# Mutating a nanobody at its interface with IscA

The surface this nanobody covers on IscA, an iron-binding Fe-S cluster assembly protein from Amycolatopsis azurea, takes in a helix, several β-strands and a short loop. It mixes hydrophobic side chains with polar and charged groups. Every statement about binding here is inferred from computed structures, with nothing measured.

Target sequence: MFTITESAAEAINHLTTAQDVRARGGLRMTLNDLPEDGSALSVEVTAHPAPGDDVIDAAGTQVFLARETRVRLTDKFLDVRKDIDGHFTFLVATSR

Starting nanobody: DVQLVESGGGLVQAGGSLGLSCAASGTLSKLYYMGWYRQAPGKQREMVATSLLGRFTTYADSAKGRFTISRDNAKNTVYLQMNSLKPEDTAVYYCNYRSVLNAPPGRDYWGQGTQVTVSS

Predicted complex (target, then binder):
Amino acid sequence: MFTITESAAEAINHLTTAQDVRARGGLRMTLNDLPEDGSALSVEVTAHPAPGDDVIDAAGTQVFLARETRVRLTDKFLDVRKDIDGHFTFLVATSR
Amino acid sequence: DVQLVESGGGLVQAGGSLGLSCAASGTLSKLYYMGWYRQAPGKQREMVATSLLGRFTTYADSAKGRFTISRDNAKNTVYLQMNSLKPEDTAVYYCNYRSVLNAPPGRDYWGQGTQVTVSS
């Protein structure tokens, strides 16, 4: 099961509001394979899902999963963190 | 391609004020982050203020309460109003623009910098 933290959902809603796409918009996510066992998470605020996206409507927000991403998110959650420069970084982590 | 042009730097006495501006031009995509960094002689470049989508602002501790970042979306311009300036604010100030939300290093655009000098 894939979950979205309250912090991540709030951040997504603020971003979609700032882009005037709050009504049907969301955070579109793509997991890209890397060497080793890592993955690079690509995210973008979009006005609607792309064809073939899985739509997660949870925690009062929307996340759009690029094709085949959902199976890789089993027992994971979407979170957001701020770095020292104030940049938000969305990340996927293992549930505990 | 994107070009950033800073202006507004100069010499000012301690306690004074100075306004910086940075105009972005070229092939602009989403303006996720726009911000100001500075580099004093012999130091690493450090964040001063960043603005995410004109809505969420972050200030370095040294800038809080004295500096204000703002933007004019119609002109693709970001500003830094600096008040109560101190000699330790002396640095080259750089404008920064970031076109992606979760970006590895290397997706930033930088201006050439403007010198701010604060005298005692």

Residues are numbered sequentially along each chain, without an antibody numbering scheme. At the start, the nanobody's CDR1 loop touches target Gln19, Val45, His87 and Phe88. CDR2 spans the helix and the Asp85 loop, while CDR3 lies along the strand carrying target Phe90. Each mutant is made from, and compared with, the best design so far, called the working design.

## Thr58His/Leu101Phe

Thr58 in CDR2 rests against target Asp85 and Gly86, and Leu101 in CDR3 touches target Leu15, Val43 and Phe90. Together, the mutations are predicted to boost binding, and both enter the working design.

The nanobody shifts, giving up CDR1's hydrogen bonds to the backbone of target Val45. His58 now meets target Gly86 and His87, while Phe101 reaches target Met29, Leu41, Val43, Phe90 and Val92. The larger ring plausibly covers this hydrophobic patch better, although a double mutant cannot apportion the credit.

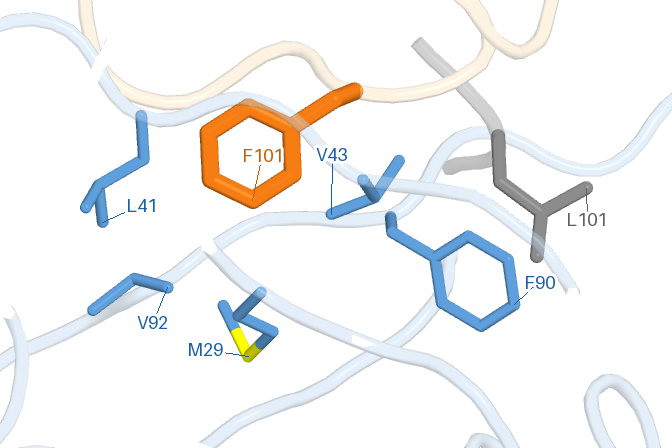
Leu101Phe near target Met29, Leu41, Val43, Phe90 and Val92, with the old binder overlaid on the new pose, the old side chain gray, the new one orange and target residues blue. These views use one predicted model apiece and draw its polar contacts as dashes; a bond that most other predictions lack is treated as absent in the text.

## Phe56Ile

Phe56 in CDR2 contacts target His14 and Phe88. Isoleucine here is predicted to boost binding, so it is carried forward.

Ile56 leaves target Phe88 and settles against His14, Leu15 and Ala18 on the helix. A compact, branched side chain may fit that surface better than a flat ring.

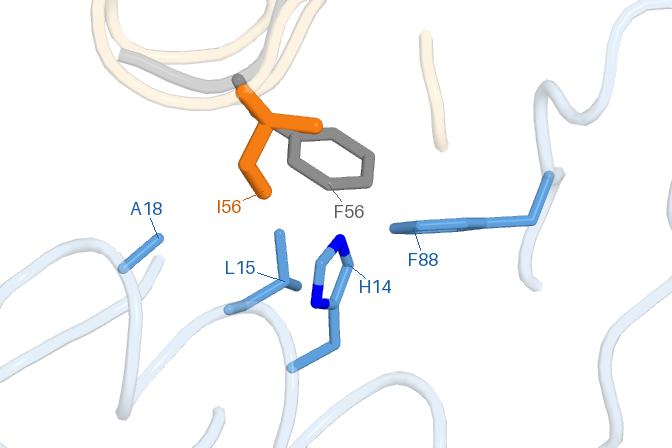
Phe56Ile beside target His14, Leu15, Ala18 and Phe88.

## Val100Ala

Val100 in CDR3 makes a backbone-to-backbone hydrogen bond with target Phe90. Trimming it to alanine brings a predicted boost in binding, and the working design takes on Ala100.

The hydrogen bond survives, and the gains appear elsewhere: nanobody Leu31 reaches target Leu15 and Phe90, and nanobody Phe101 adds target Ser42. The smaller side chain probably makes room for its neighbors to pack.

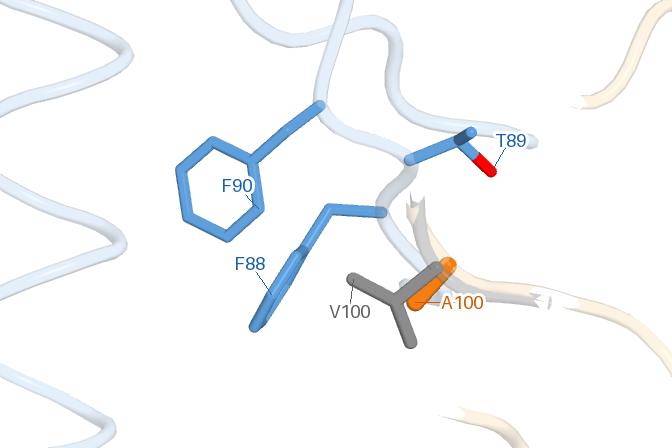
Val100Ala beside target Phe88, Thr89 and Phe90.

## Arg55Lys

Arg55 in CDR2 lies against target Ala18 and hydrogen-bonds to its backbone. With lysine, predicted binding is essentially unchanged, and arginine stays.

Lys55 keeps the packing but loses the hydrogen bond, which therefore seems to contribute little.

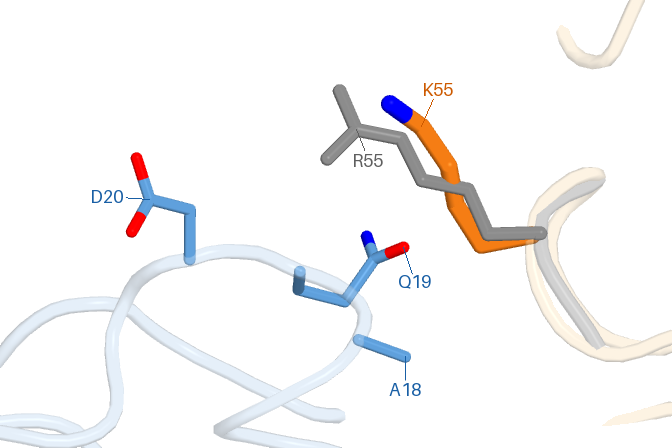
Arg55Lys near target Ala18, Gln19 and Asp20.

## Phe101Leu

Phe101 covers target Met29, Leu41, Ser42, Val43, Phe90 and Val92. Restoring leucine is predicted to diminish binding, so phenylalanine is retained.

Leu101 falls back to target Leu15, Val43 and Phe90. Nanobody Lys30 also loses its salt bridge with target Glu44, and Leu31 loses target Leu15. This single reversal supports the idea that the ring's reach matters in its own right.

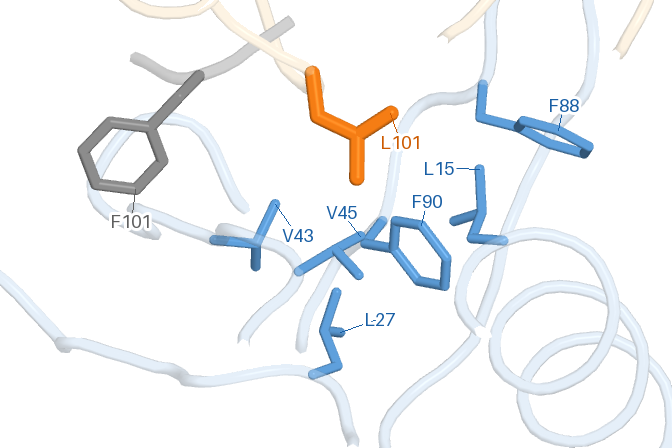
Phe101Leu near target Leu15, Val43 and Phe90, with the old binder overlaid on the new pose.

## Phe101Tyr

Tyrosine adds a hydroxyl to the ring that sits on the target's hydrophobic patch around Val43 and Phe90. Binding is predicted to hold steady, and the working design keeps Phe101.

Tyr101 still touches target Leu41, Val43, Phe90 and Val92, though no longer Met29 or Ser42. Either aromatic ring apparently serves, with no evident benefit from the hydroxyl.

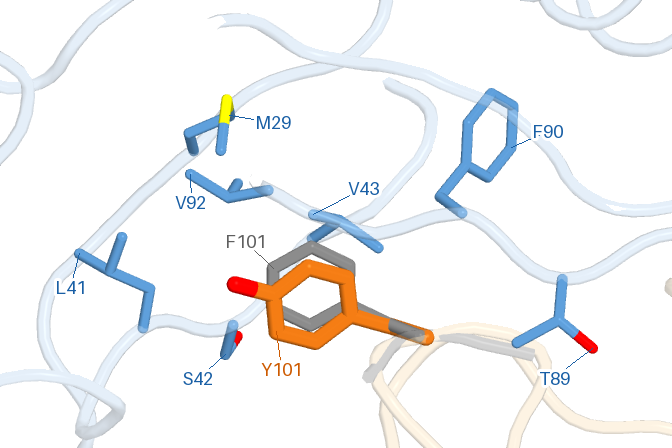
Phe101Tyr among target Met29, Leu41, Val43, Phe90 and Val92.

## Leu53Gly/Pro104Asp

Leu53 in CDR2 contacts target Gln19, while Pro104 in CDR3 only grazes target Arg81. The pair makes no appreciable difference to predicted binding and is not adopted.

Gly53 has no stable contact, but nanobody Arg55 picks up target Gln19, perhaps compensating. Asp104 remains at the fringe of target Arg81, so the opposite charges yield no steady salt bridge.

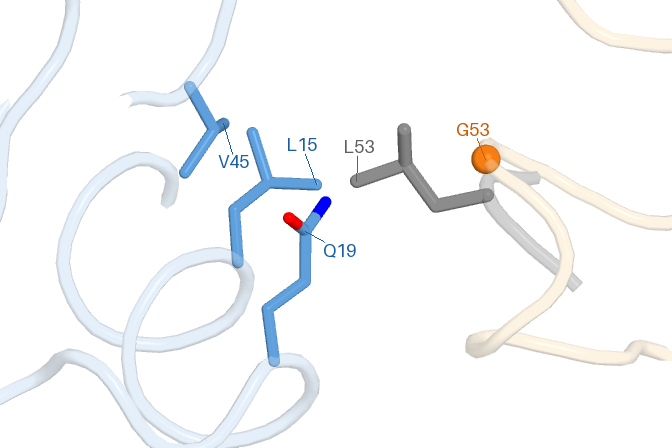
Leu53Gly near target Leu15, Gln19 and Val45.

## Ile56Gln/Arg98Leu

Ile56 lies on the target helix at His14, Leu15 and Ala18. Arg98 in CDR3 forms a salt bridge with target Asp83, and both hydrogen-bonds to and rests against target His87. This combination is predicted to diminish binding sharply and is discarded.

The mutant has no reliably modelled pose, so its contacts cannot be read. Glutamine brings polarity to a largely hydrophobic contact, and leucine cannot make arginine's polar bonds. Either or both could be responsible.

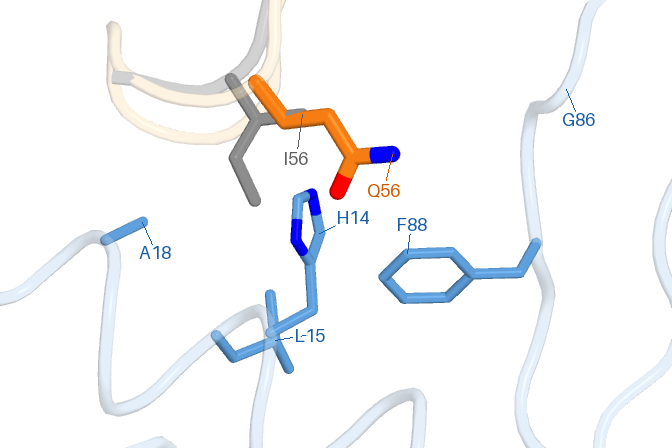
Ile56Gln near target His14, Leu15 and Ala18, with the mutant overlaid on the working design's pose.

## Tyr33Phe/Ala100Val

Tyr33 in CDR1 leans on target His87 and hydrogen-bonds to the backbone of target Phe88, while Ala100 pairs with the backbone of target Phe90. The two mutations diminish predicted binding, and neither is kept.

Phe33 touches target His87 and Phe88 but lacks the hydrogen bond. Val100 contacts target Phe88 and Phe90, while nanobody Leu31 loses target Leu15 and Phe90. Valine has already fared worse than alanine, so the cost of removing the hydroxyl remains uncertain.

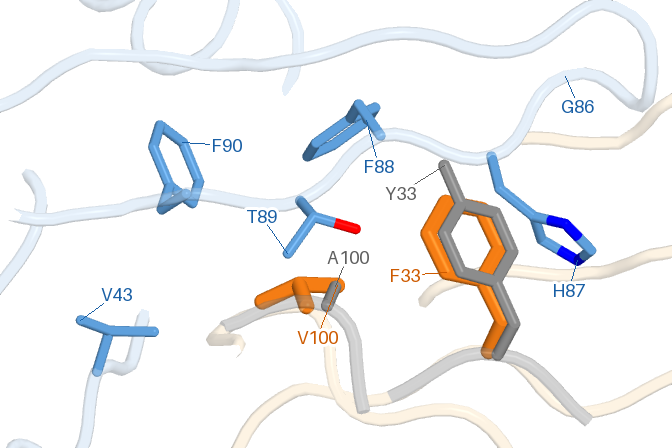
Tyr33Phe and Ala100Val near target His87, Phe88 and Phe90.

## Asn102Leu

Asn102 in CDR3 pairs backbone to backbone with target Phe90 and also hydrogen-bonds to the backbone of target Val92. Leucine leaves predicted binding about level, so asparagine remains.

Leu102 preserves the backbone pairing and trades the other bond for packing on target Leu91. CDR3 also loses contacts with target Met29 and Arg81. Gains and losses may cancel, with the main chain providing the essential link.

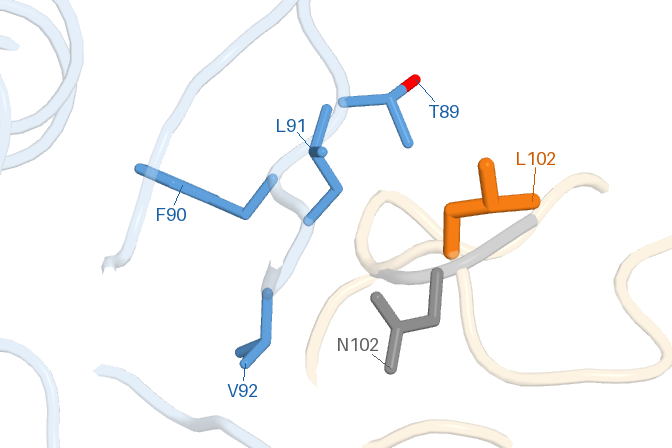
Asn102Leu beside target Phe90, Leu91 and Val92.

## Arg55Val

Valine removes the charge and much of the length of Arg55, which packs against and hydrogen-bonds to target Ala18. No real change in binding is predicted, and the working design stands.

Val55 still touches target Ala18. Taken with the lysine mutant, this suggests that neither the hydrogen bond nor the positive charge is needed.

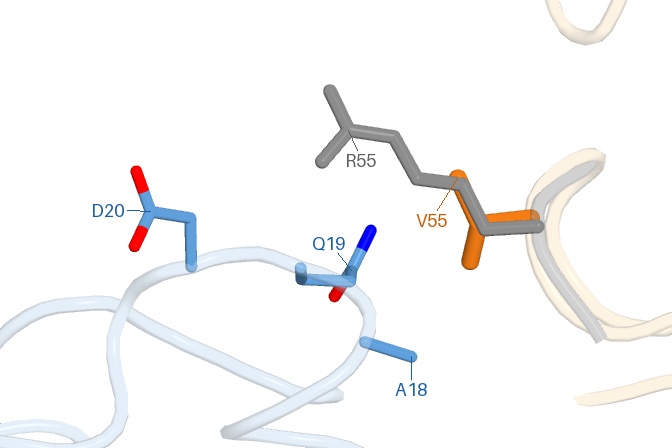
Arg55Val near target Ala18, Gln19 and Asp20.

## His58Asn/Phe101Leu

His58 hydrogen-bonds to the backbone of target Asp85 and contacts target Gly86 and His87, while Phe101 spans the hydrophobic patch. Changing both is predicted to diminish binding greatly, and the mutant is set aside.

Asn58 bonds to the backbone of target Ile84 instead, keeping Gly86 but losing His87. Leu101 again retreats to target Leu15, Val43 and Phe90. Because the drop exceeds that of Phe101Leu alone, histidine probably contributes too, perhaps through its contact with target His87.

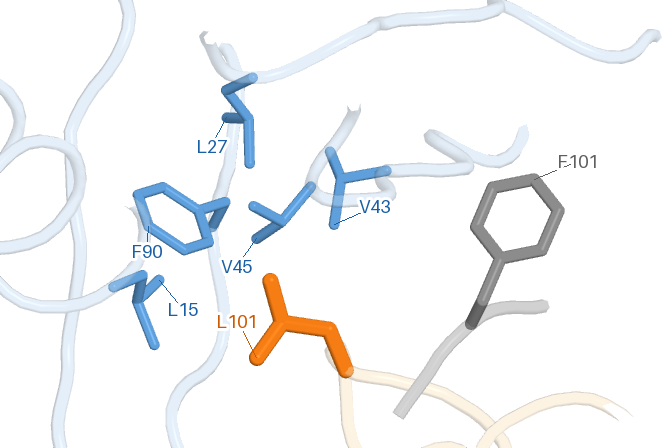
Phe101Leu near target Leu15, Val43 and Phe90, with the old binder overlaid on the new pose.

## Ala100Leu

Ala100 contacts the target through its backbone hydrogen bond with Phe90. The prediction for leucine is diminished binding, so alanine stays.

Leu100 keeps that bond and packs against target Phe88 and Phe90. However, nanobody Leu31 moves from target Leu15 and Phe90 to Val45, and nanobody Leu52 loses target Phe88. As with valine, extra bulk seems to win local contacts at its neighbors' expense.

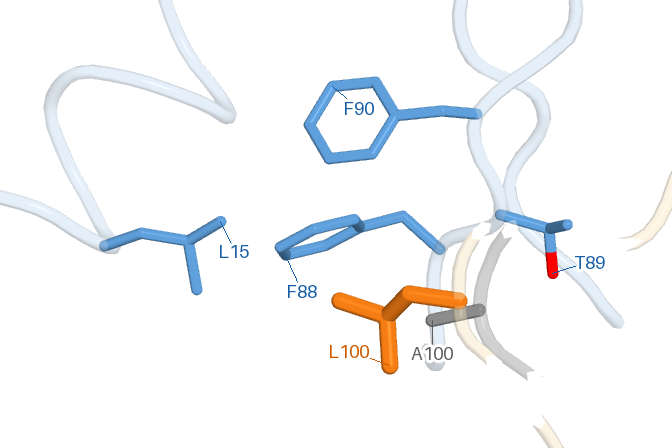
Ala100Leu near target Leu15, Phe88 and Phe90.

## Leu31Ile

Leu31 in CDR1 nestles among target Leu15, Val43 and Phe90. Its isomer isoleucine is predicted to diminish binding severely and is rejected.

No dependable pose emerges, so contacts cannot explain the result. Isoleucine branches closer to the backbone, which might disturb the loop or fit this site poorly despite its similar hydrophobicity.

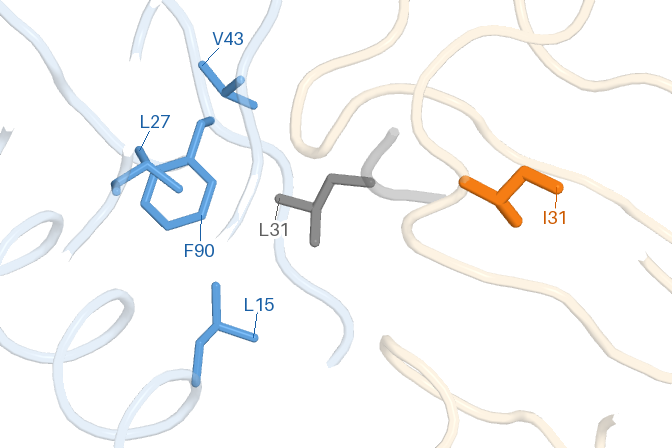
Leu31Ile near target Leu15, Val43 and Phe90, with the mutant overlaid on the working design's pose.

## Ile56Phe/His58Arg

Ile56 touches target His14, Leu15 and Ala18, and His58 sits against target Asp85, Gly86 and His87. Predicted binding diminishes with this pair, and both existing residues remain.

Phe56 leaves the helix for target Phe88. Arg58 keeps the backbone bond to target Asp85 and the Gly86 contact, but loses His87. The earlier preference for isoleucine could account for the decline, leaving arginine's own effect unresolved.

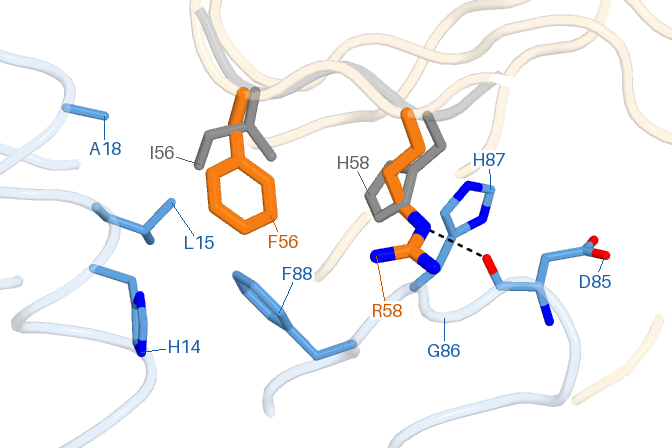
Ile56Phe and His58Arg near target His14, Leu15, Ala18, Asp85, His87 and Phe88.

## Tyr33Met

Tyr33 lays its ring against target His87 and hydrogen-bonds to the backbone of target Phe88. Methionine is predicted to diminish binding by a wide margin, so tyrosine is kept.

Met33 still touches target His87, but the hydrogen bond disappears and the pose shifts. Nanobody Thr50 and His58 both lose target His87. Tyrosine's rigid ring and hydroxyl likely help position this whole cluster.

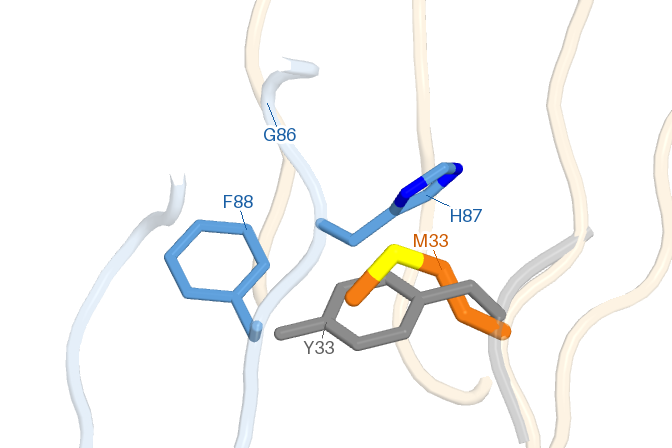
Tyr33Met near target Gly86, His87 and Phe88, with the old binder overlaid on the new pose.

## Thr27Tyr

Thr27 in CDR1 has no lasting contact with the target. With tyrosine in its place, binding is predicted to be much the same, and the mutation is not taken up.

Tyr27 reaches target Asn32, packing against it and forming a hydrogen bond, while nanobody Phe101 loses target Ser42. A new polar contact at the rim may offer little over contact with water.

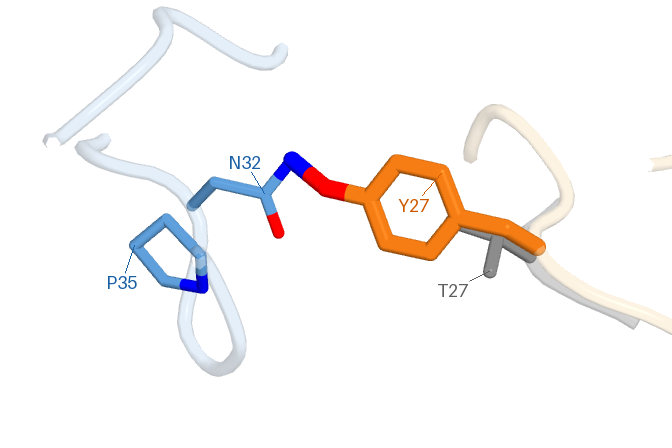
Thr27Tyr near target Asn32 and Pro35.

## The final design

The best design overall carries Phe56Ile/Thr58His/Val100Ala/Leu101Phe. It is predicted to bind far better than the starting nanobody, with a confidently modelled interface.

Final nanobody: DVQLVESGGGLVQAGGSLGLSCAASGTLSKLYYMGWYRQAPGKQREMVATSLLGRITHYADSAKGRFTISRDNAKNTVYLQMNSLKPEDTAVYYCNYRSAFNAPPGRDYWGQGTQVTVSS

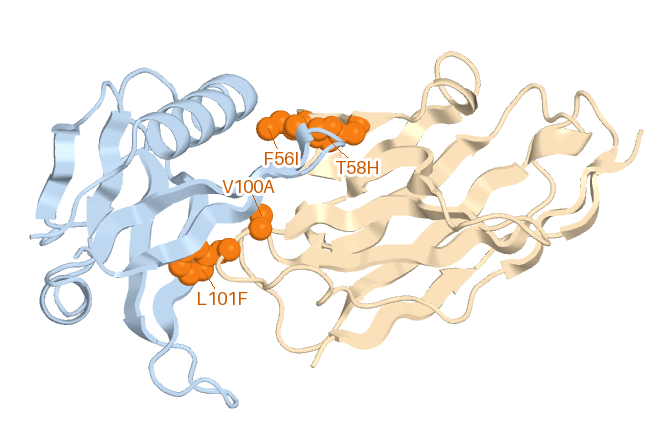
The final complex, with the target pale blue, the nanobody pale orange and the side chains that differ from the start as orange spheres.

## What IscA wants from a binder

On the target's hydrophobic surface around Leu15, Val43 and Phe90, the predictions favor closely matched shapes. Nanobody position 101 does best with an aromatic ring, phenylalanine or tyrosine, and position 31 with leucine. A small alanine at 100 appears to leave room for Leu31, while the backbones of positions 100 and 102 pair with target Phe90. Against the target helix, isoleucine is favored at nanobody position 56.

Around target His87, the predictions favor nanobody Tyr33 and His58. Nanobody Arg98, which bridges to target Asp83, is prudent to keep, although it is never changed alone. Nanobody positions 27, 55 and 102 tolerate the side chains tried, as do 53 and 104 when changed together.

The predictions argue against extra bulk at nanobody position 100, leucine at 101, isoleucine at 31, phenylalanine at 56 and methionine at 33. They favor side chains that fit both the target and their own neighbors, since a new contact can cost better ones nearby.